Scientist: The target is a CdiI family contact-dependent growth inhibition immunity protein from Providencia: MLDYDSGDNVSIRVNERFYFIFVLSGYHFFVRDNETPVYCLEKDTTEEKLGEMLKLALSQCRIIDPYENSDFFDRKRIDEDYKEWVGDVLIKCKFKSIKSLFLNMMSCSIKRINGNIILQPSLHKKLKDWTRDGYSDDDDIILPDTVTNAELGKAIKEVLSRCRSMVK

The starting minibinder is: MKYYVSVRALTEEEGVRRIKGGIVNLLNLFGVDTSSIEIEVEKLEDSYLVSAVLKDENAFKIFKMIVIEGGVFFPEQYKR

This is the structural model for those sequences.
């Protein structure tokens, strides 16, 4: 039986127009879940709706053992699913280019583990690459997992405000 | 220089599956070229030691990240 201490993981990315919420599944290593969509919310959404959608995404995280489920962790499939999502967003959300989608995008990581929700900011280092360079645990937001939707949405906006970018 | 990443298993088949599914596939996710990785099997008294043989330090550093830190994979962050 897999250990629930691996936690639930979500990635939130945001540009000037939309939040994108990725459900991540796995064990110790996490990839985009293949049974849920990438959720999309307009940038002007409420803190309550943002928190509500994050709680939904966290509830959909699955424990998937890479030693027993090599197909789930197949890089070709994961790359193709991501390319499909990018293509769908470009068309449906009317971005002019891949560059316009990613140029101003920030990313935060969310983990729910041991009764807490931990939100972590990142550095936008290359057009499609986010790192923890320059961040430490002191930059993280830690909340009890009993927080309200509105409190969680406020924390999402705060952690994203701590993000920085080297991309021009 | 050669670096070894090993698992112990009760059968050779289990050990090879774990090396492929758990180590080689995960290294491939993080942009390591896995085409030249060799798999070695050593029979022990009551088990097997199955190893992936890595030929460069970068692959080994990524393996250590996988084993120690865990992480999240997004495409295009870990290119070959």

Colleague: All structures and outcomes here are computed predictions, untested by experiment.

Scientist: Does p.Arg18Gln, in the binder's first helix, weaken or strengthen its grip?

Colleague: The starting design, our reference, has no reliable pose, so Arg18's partners are unknown. The mutation weakens the predicted grip. The pose stays uncertain, leaving no contacts to explain why.

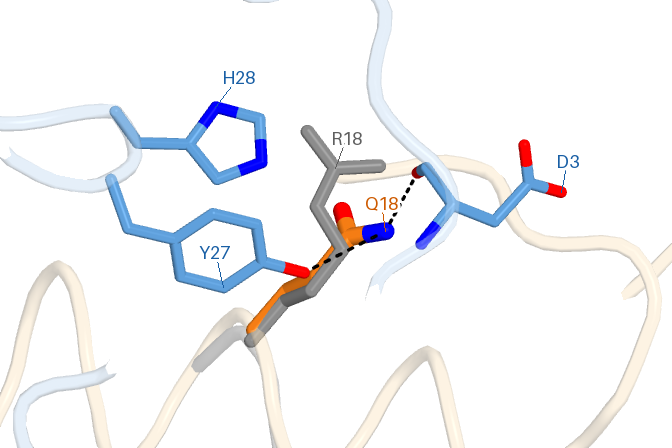
Binder p.Arg18Gln near target Asp3, Tyr27 and His28, with the old binder overlaid on the new pose, the old side chain gray, the new orange and target residues blue. In every panel, a dashed line is a polar contact in that particular model; only those that persist from model to model count as bonds in the text.

Scientist: In which direction does p.Phe73Met, in a binder loop, push binding?

Colleague: Downward, in the prediction. Neither version docks convincingly, so a need for the aromatic ring is only a guess.

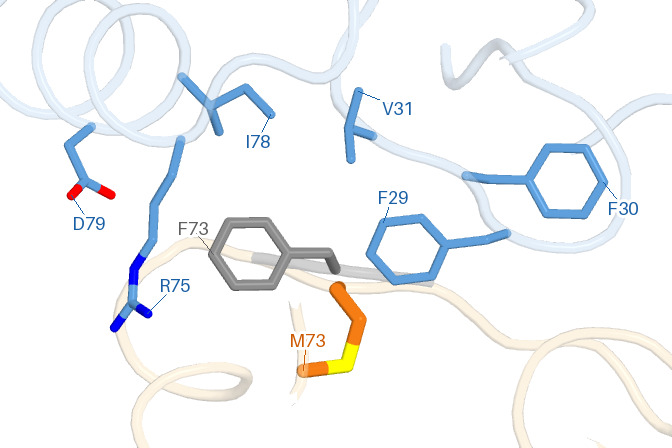
Binder p.Phe73Met with target Phe29, Val31 and Arg75.

Scientist: With p.Gly70Pro in that loop, would the binder hold more firmly?

Colleague: No, it is expected to hold less firmly, with its placement still unresolved. Proline restricts the backbone, perhaps excluding a shape that glycine allows.

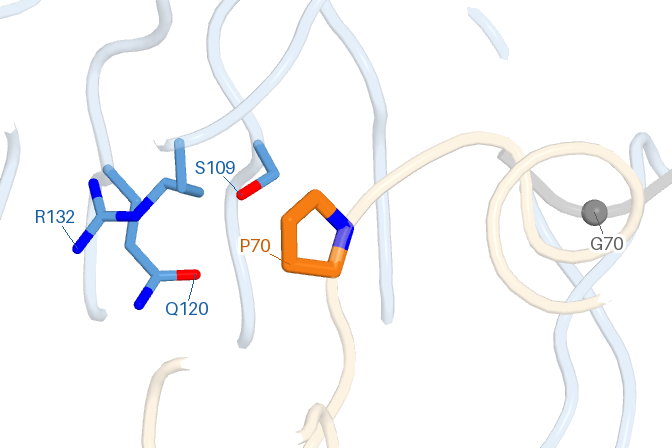
Binder p.Gly70Pro near target Ser109, Gln120 and Arg132, overlaid on the new pose.

Scientist: Does p.Gly70Phe weaken or strengthen the grip?

Colleague: It weakens the modelled grip, again without a dependable pose. Both replacements suggest that this position prefers glycine's smallness or flexibility.

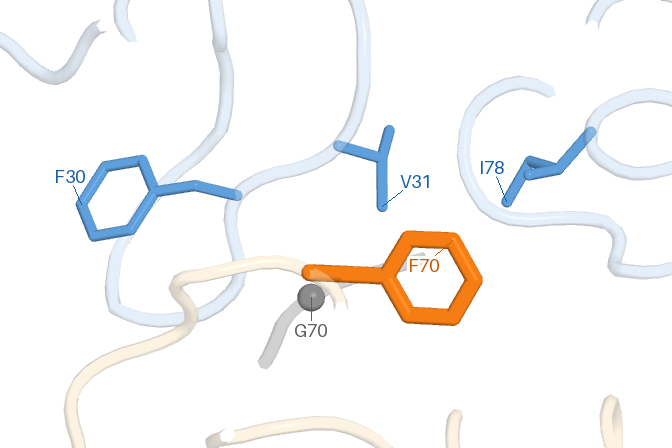
Binder p.Gly70Phe near target Phe30, Val31 and Ile78, overlaid on the new pose.

Scientist: Which way does the loop mutation p.Phe74Arg move binding?

Colleague: Predicted binding falls. Trading a hydrophobic ring for a charge may be costly, but the docking is too uncertain to say where.

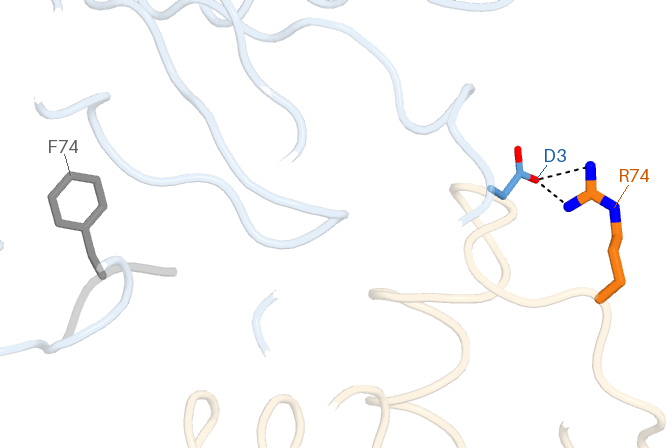
Binder p.Phe74Arg near target Asp3, overlaid on the new pose.

Scientist: Would nearby p.Val72Phe give a firmer hold?

Colleague: No, a looser one is predicted. The ring might be too bulky, though there is no trustworthy pose to confirm that.

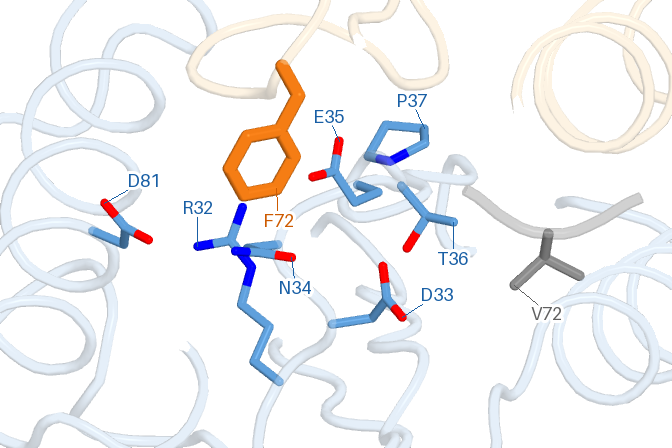
Binder p.Val72Phe near target Arg32 through Pro37, overlaid on the new pose.

Scientist: Does p.Phe73Ile loosen or tighten the grip?

Colleague: It loosens the computed grip, and the pose remains unsettled. Since methionine also loses here, hydrophobicity alone may not replace the ring. The starting design remains the reference.

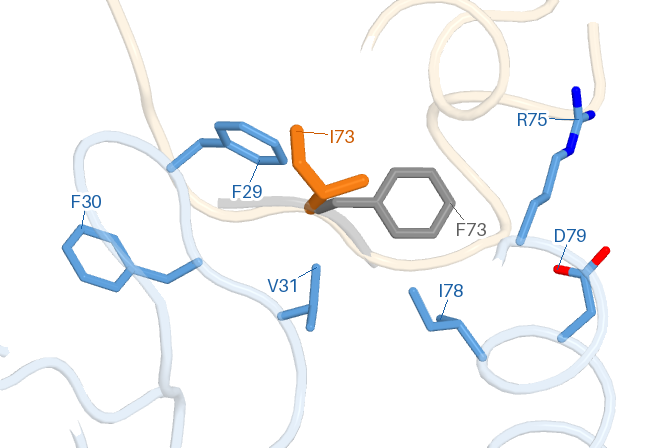
Binder p.Phe73Ile with target Phe29, Val31 and Arg75.

Scientist: Where does p.Leu49Glu, in the binder's third strand, push binding?

Colleague: Upward, by prediction, and this becomes the reference. Glu49 makes no lasting contact with the target, so contacts don't explain the gain. The effect could be indirect, through the binder's own fold.

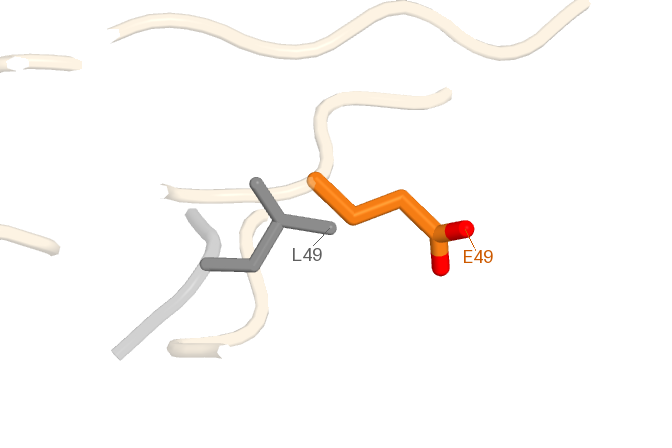
Binder p.Leu49Glu, overlaid on the new pose, with no target residue close enough to draw.

Scientist: In this reference, binder loop residue Gly71 forms backbone-to-backbone hydrogen bonds with target His28 and Phe30. Would p.Gly71Met hold more firmly?

Colleague: No, far less firmly in the prediction, and the binder no longer has a clear pose. Backbone pairing needs a close approach, which a side chain here probably obstructs or distorts.

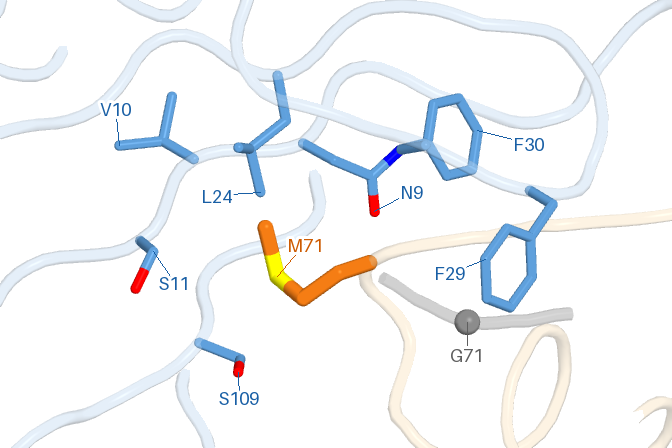
Binder p.Gly71Met overlaid on the earlier pose, near target Leu24, Phe29 and Phe30.

Scientist: In the binder's first helix, Glu14 lies near the like-charged target Glu68, and Asn25 hydrogen-bonds to the backbone of target Pro66. Do p.Glu14Met and p.Asn25Val together weaken or strengthen the grip?

Colleague: They greatly strengthen the predicted grip, and both join the reference. Met14 rests against target Tyr4, and Val25 against target Pro66, Ser70 and Phe73. The binder's own Phe73 gains contact with target Val31. Relieving repulsion and covering a largely nonpolar patch could both help, but neither mutation can be credited alone.

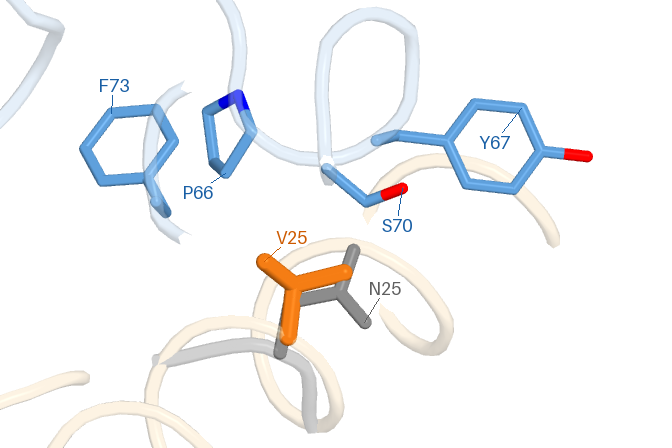
Binder p.Asn25Val with target Pro66, Tyr67, Ser70 and Phe73.

Scientist: Met65, in the binder's second helix, touches target Phe29, while the backbone of binder loop residue Tyr78 hydrogen-bonds to target Arg75. In which direction do p.Met65Glu and p.Tyr78Phe push binding?

Colleague: Sharply downward, as modelled. Phe78 keeps the bond and adds packing against target Arg75 and Ile78, but Glu65 has no stable partner. Binder Phe73 trades target Val31 and Arg75 for Phe29, and binder Leu29 loses its bond to Arg75. Replacing a greasy contact with a charge is a plausible cause, although the pair prevents a firm attribution.

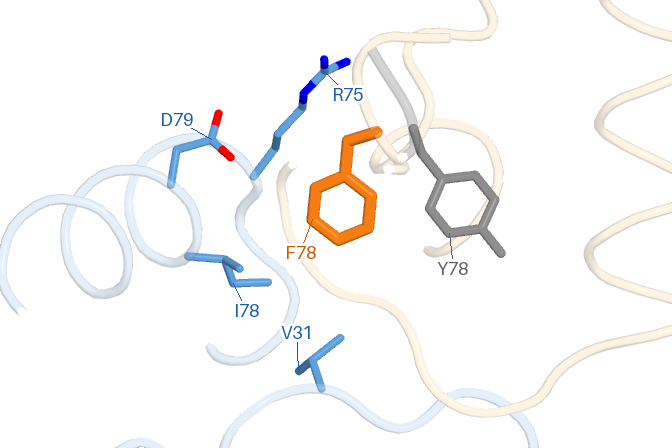
Binder p.Tyr78Phe with target Val31, Arg75, Ile78 and Asp79.

Scientist: Asn58, also in the binder's second helix, has no regular target contact. Would p.Asn58Lys give a firmer hold?

Colleague: No, the expected hold is about the same, and the reference keeps asparagine. Lys58 doesn't engage the target either, probably explaining the indifference.

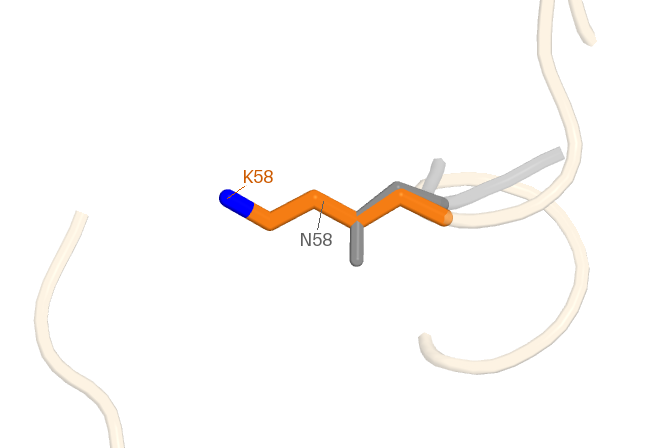
Binder p.Asn58Lys, with no target residue close enough to draw.

Scientist: Binder Ile68, in that helix, only grazes target His28. Binder loop residue Gln77 packs against target Asp129 and hydrogen-bonds to it and to the backbone of Trp130. Do p.Ile68Asn and p.Gln77Arg weaken or strengthen the grip?

Colleague: They greatly weaken the predicted grip. Asn68 loses touch with the target, while Arg77 keeps both partners and forms a salt bridge with Asp129. The pose shifts: binder Arg17 pairs with target Asp65, and binder Arg18 leaves target Tyr67 and Glu68 for Tyr27. Either mutation could be responsible, and new salt bridges evidently don't guarantee improvement.

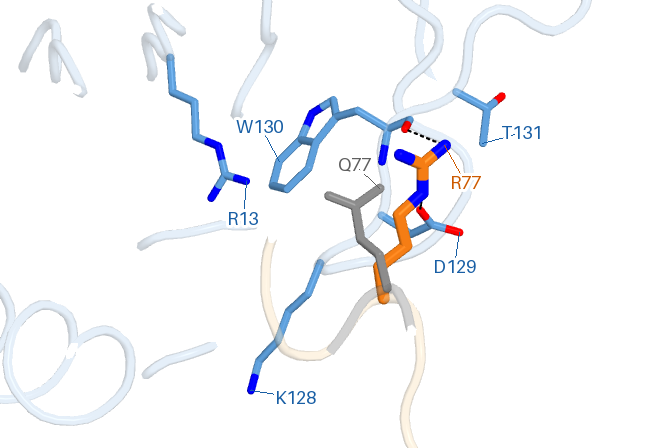
Binder p.Gln77Arg with target Lys128, Asp129 and Trp130.

Scientist: Leu26, in the binder's first helix, nestles against target Phe29, Pro66 and Phe73. Which way does p.Leu26Pro move binding?

Colleague: Computed binding drops. Of those partners, Pro26 retains only Phe29, and the pose shifts. Proline's shorter reach probably leaves the patch less covered, and it may also bend the helix.

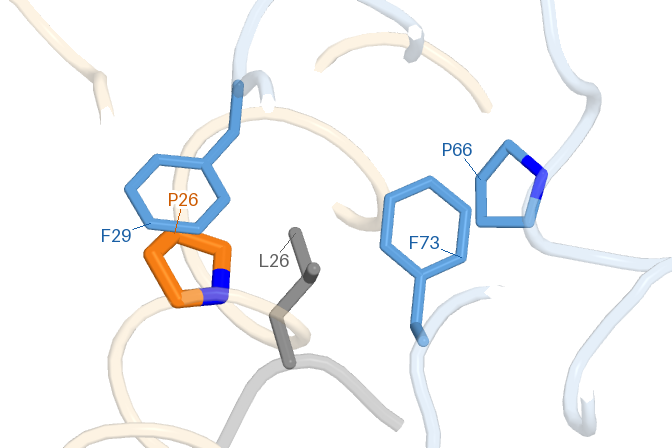
Binder p.Leu26Pro with target Phe29, Pro66 and Phe73.

Scientist: Would the binder hold more firmly with p.Leu26Ser and p.Gln77Ala, replacing that leucine and the glutamine bonded to target Asp129 and Trp130?

Colleague: No, a much weaker hold is predicted, with no reliable pose. Serine is small and polar, and alanine's side chain cannot hydrogen-bond, so separate anchors may be lost together. Their shares of the damage are unknown.

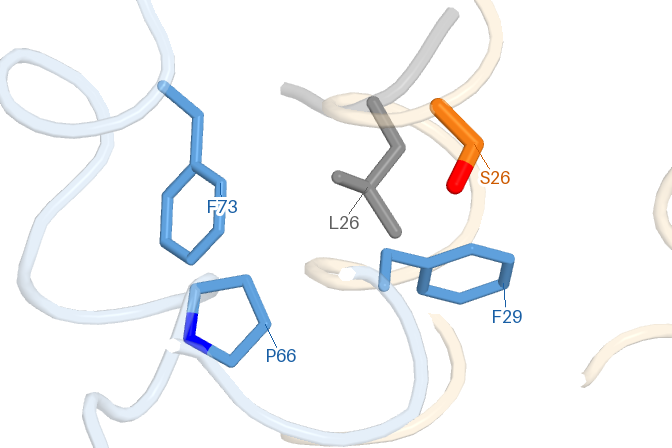
Binder p.Leu26Ser with target Phe29, Pro66 and Phe73.

Scientist: Arg8, in the binder's first strand, lies against target Met1 and pairs its backbone with that of target Leu2. Does p.Arg8Val weaken or strengthen the grip?

Colleague: It greatly strengthens the predicted grip and is kept. Val8 has no persistent target contact, but the pose shifts. Binder Arg17 gains salt bridges with target Asp65 and Glu68, binder Arg18 releases target Tyr67 and Glu68, and binder Val25 leaves target Ser70. Valine suits strands, and freeing the target's N-terminus may allow better seating. Partly similar shifts occur in losing designs, however, so that explanation is tentative.

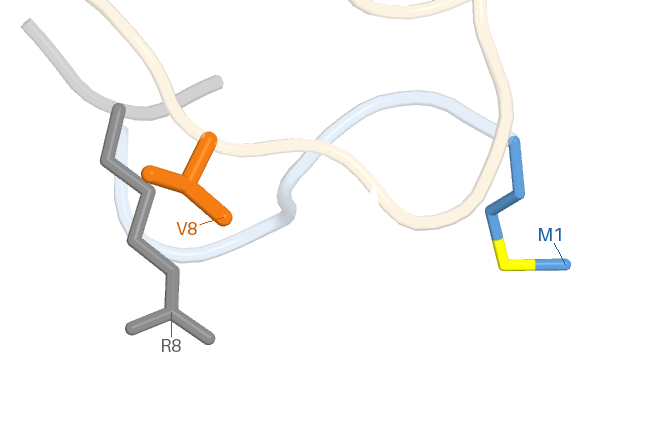
Binder p.Arg8Val with target Met1.

Scientist: Which design is best overall?

Colleague: This one, carrying p.Arg8Val, p.Glu14Met, p.Asn25Val and p.Leu49Glu. It has a confidently modelled interface and far better predicted binding than the start: MKYYVSVVALTEEMGVRRIKGGIVVLLNLFGVDTSSIEIEVEKLEDSYEVSAVLKDENAFKIFKMIVIEGGVFFPEQYKR

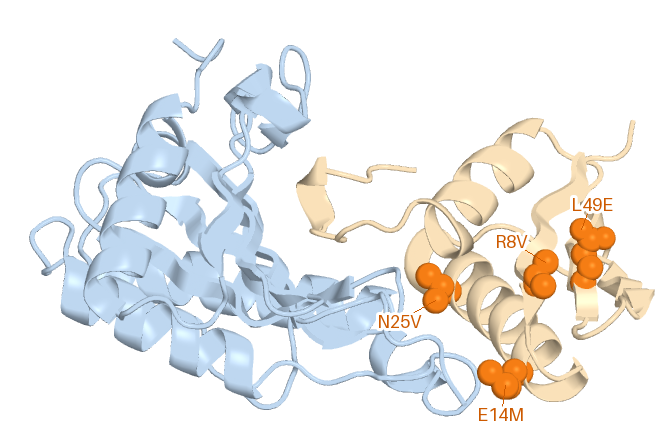
The final complex, with the target pale blue, the binder pale orange and side chains that differ from the start as orange spheres.

Scientist: What does this target want from a binder?

Colleague: The predictions favor nonpolar side chains over target Phe29, Pro66 and Phe73, supplied by binder Val24, Val25, Leu29, Phe30, Met65 and Ile66. They also favor keeping binder Leu26. Beside that patch, the acidic target Asp65 and Glu68 suit a positive residue such as binder Arg17, with an uncharged one at binder position 14.

In the binder's loop, they favor Gly71 for backbone pairing, aromatic Phe73 against target Phe29, Arg75 and Ile78, and aromatic Phe74 against target Phe22 and Tyr82. Polar contacts follow: binder Glu76 forms a salt bridge with target Lys128, and binder Gln77 hydrogen-bonds to target Asp129 and Trp130.

They argue against replacing the binder's glycines at 70 and 71, its rings at 73 and 74, or its Arg18, and against a bulky ring at 72 or proline at 26. Polar residues at 26, 65 and 68 also look unfavorable, though that evidence comes only from paired mutations.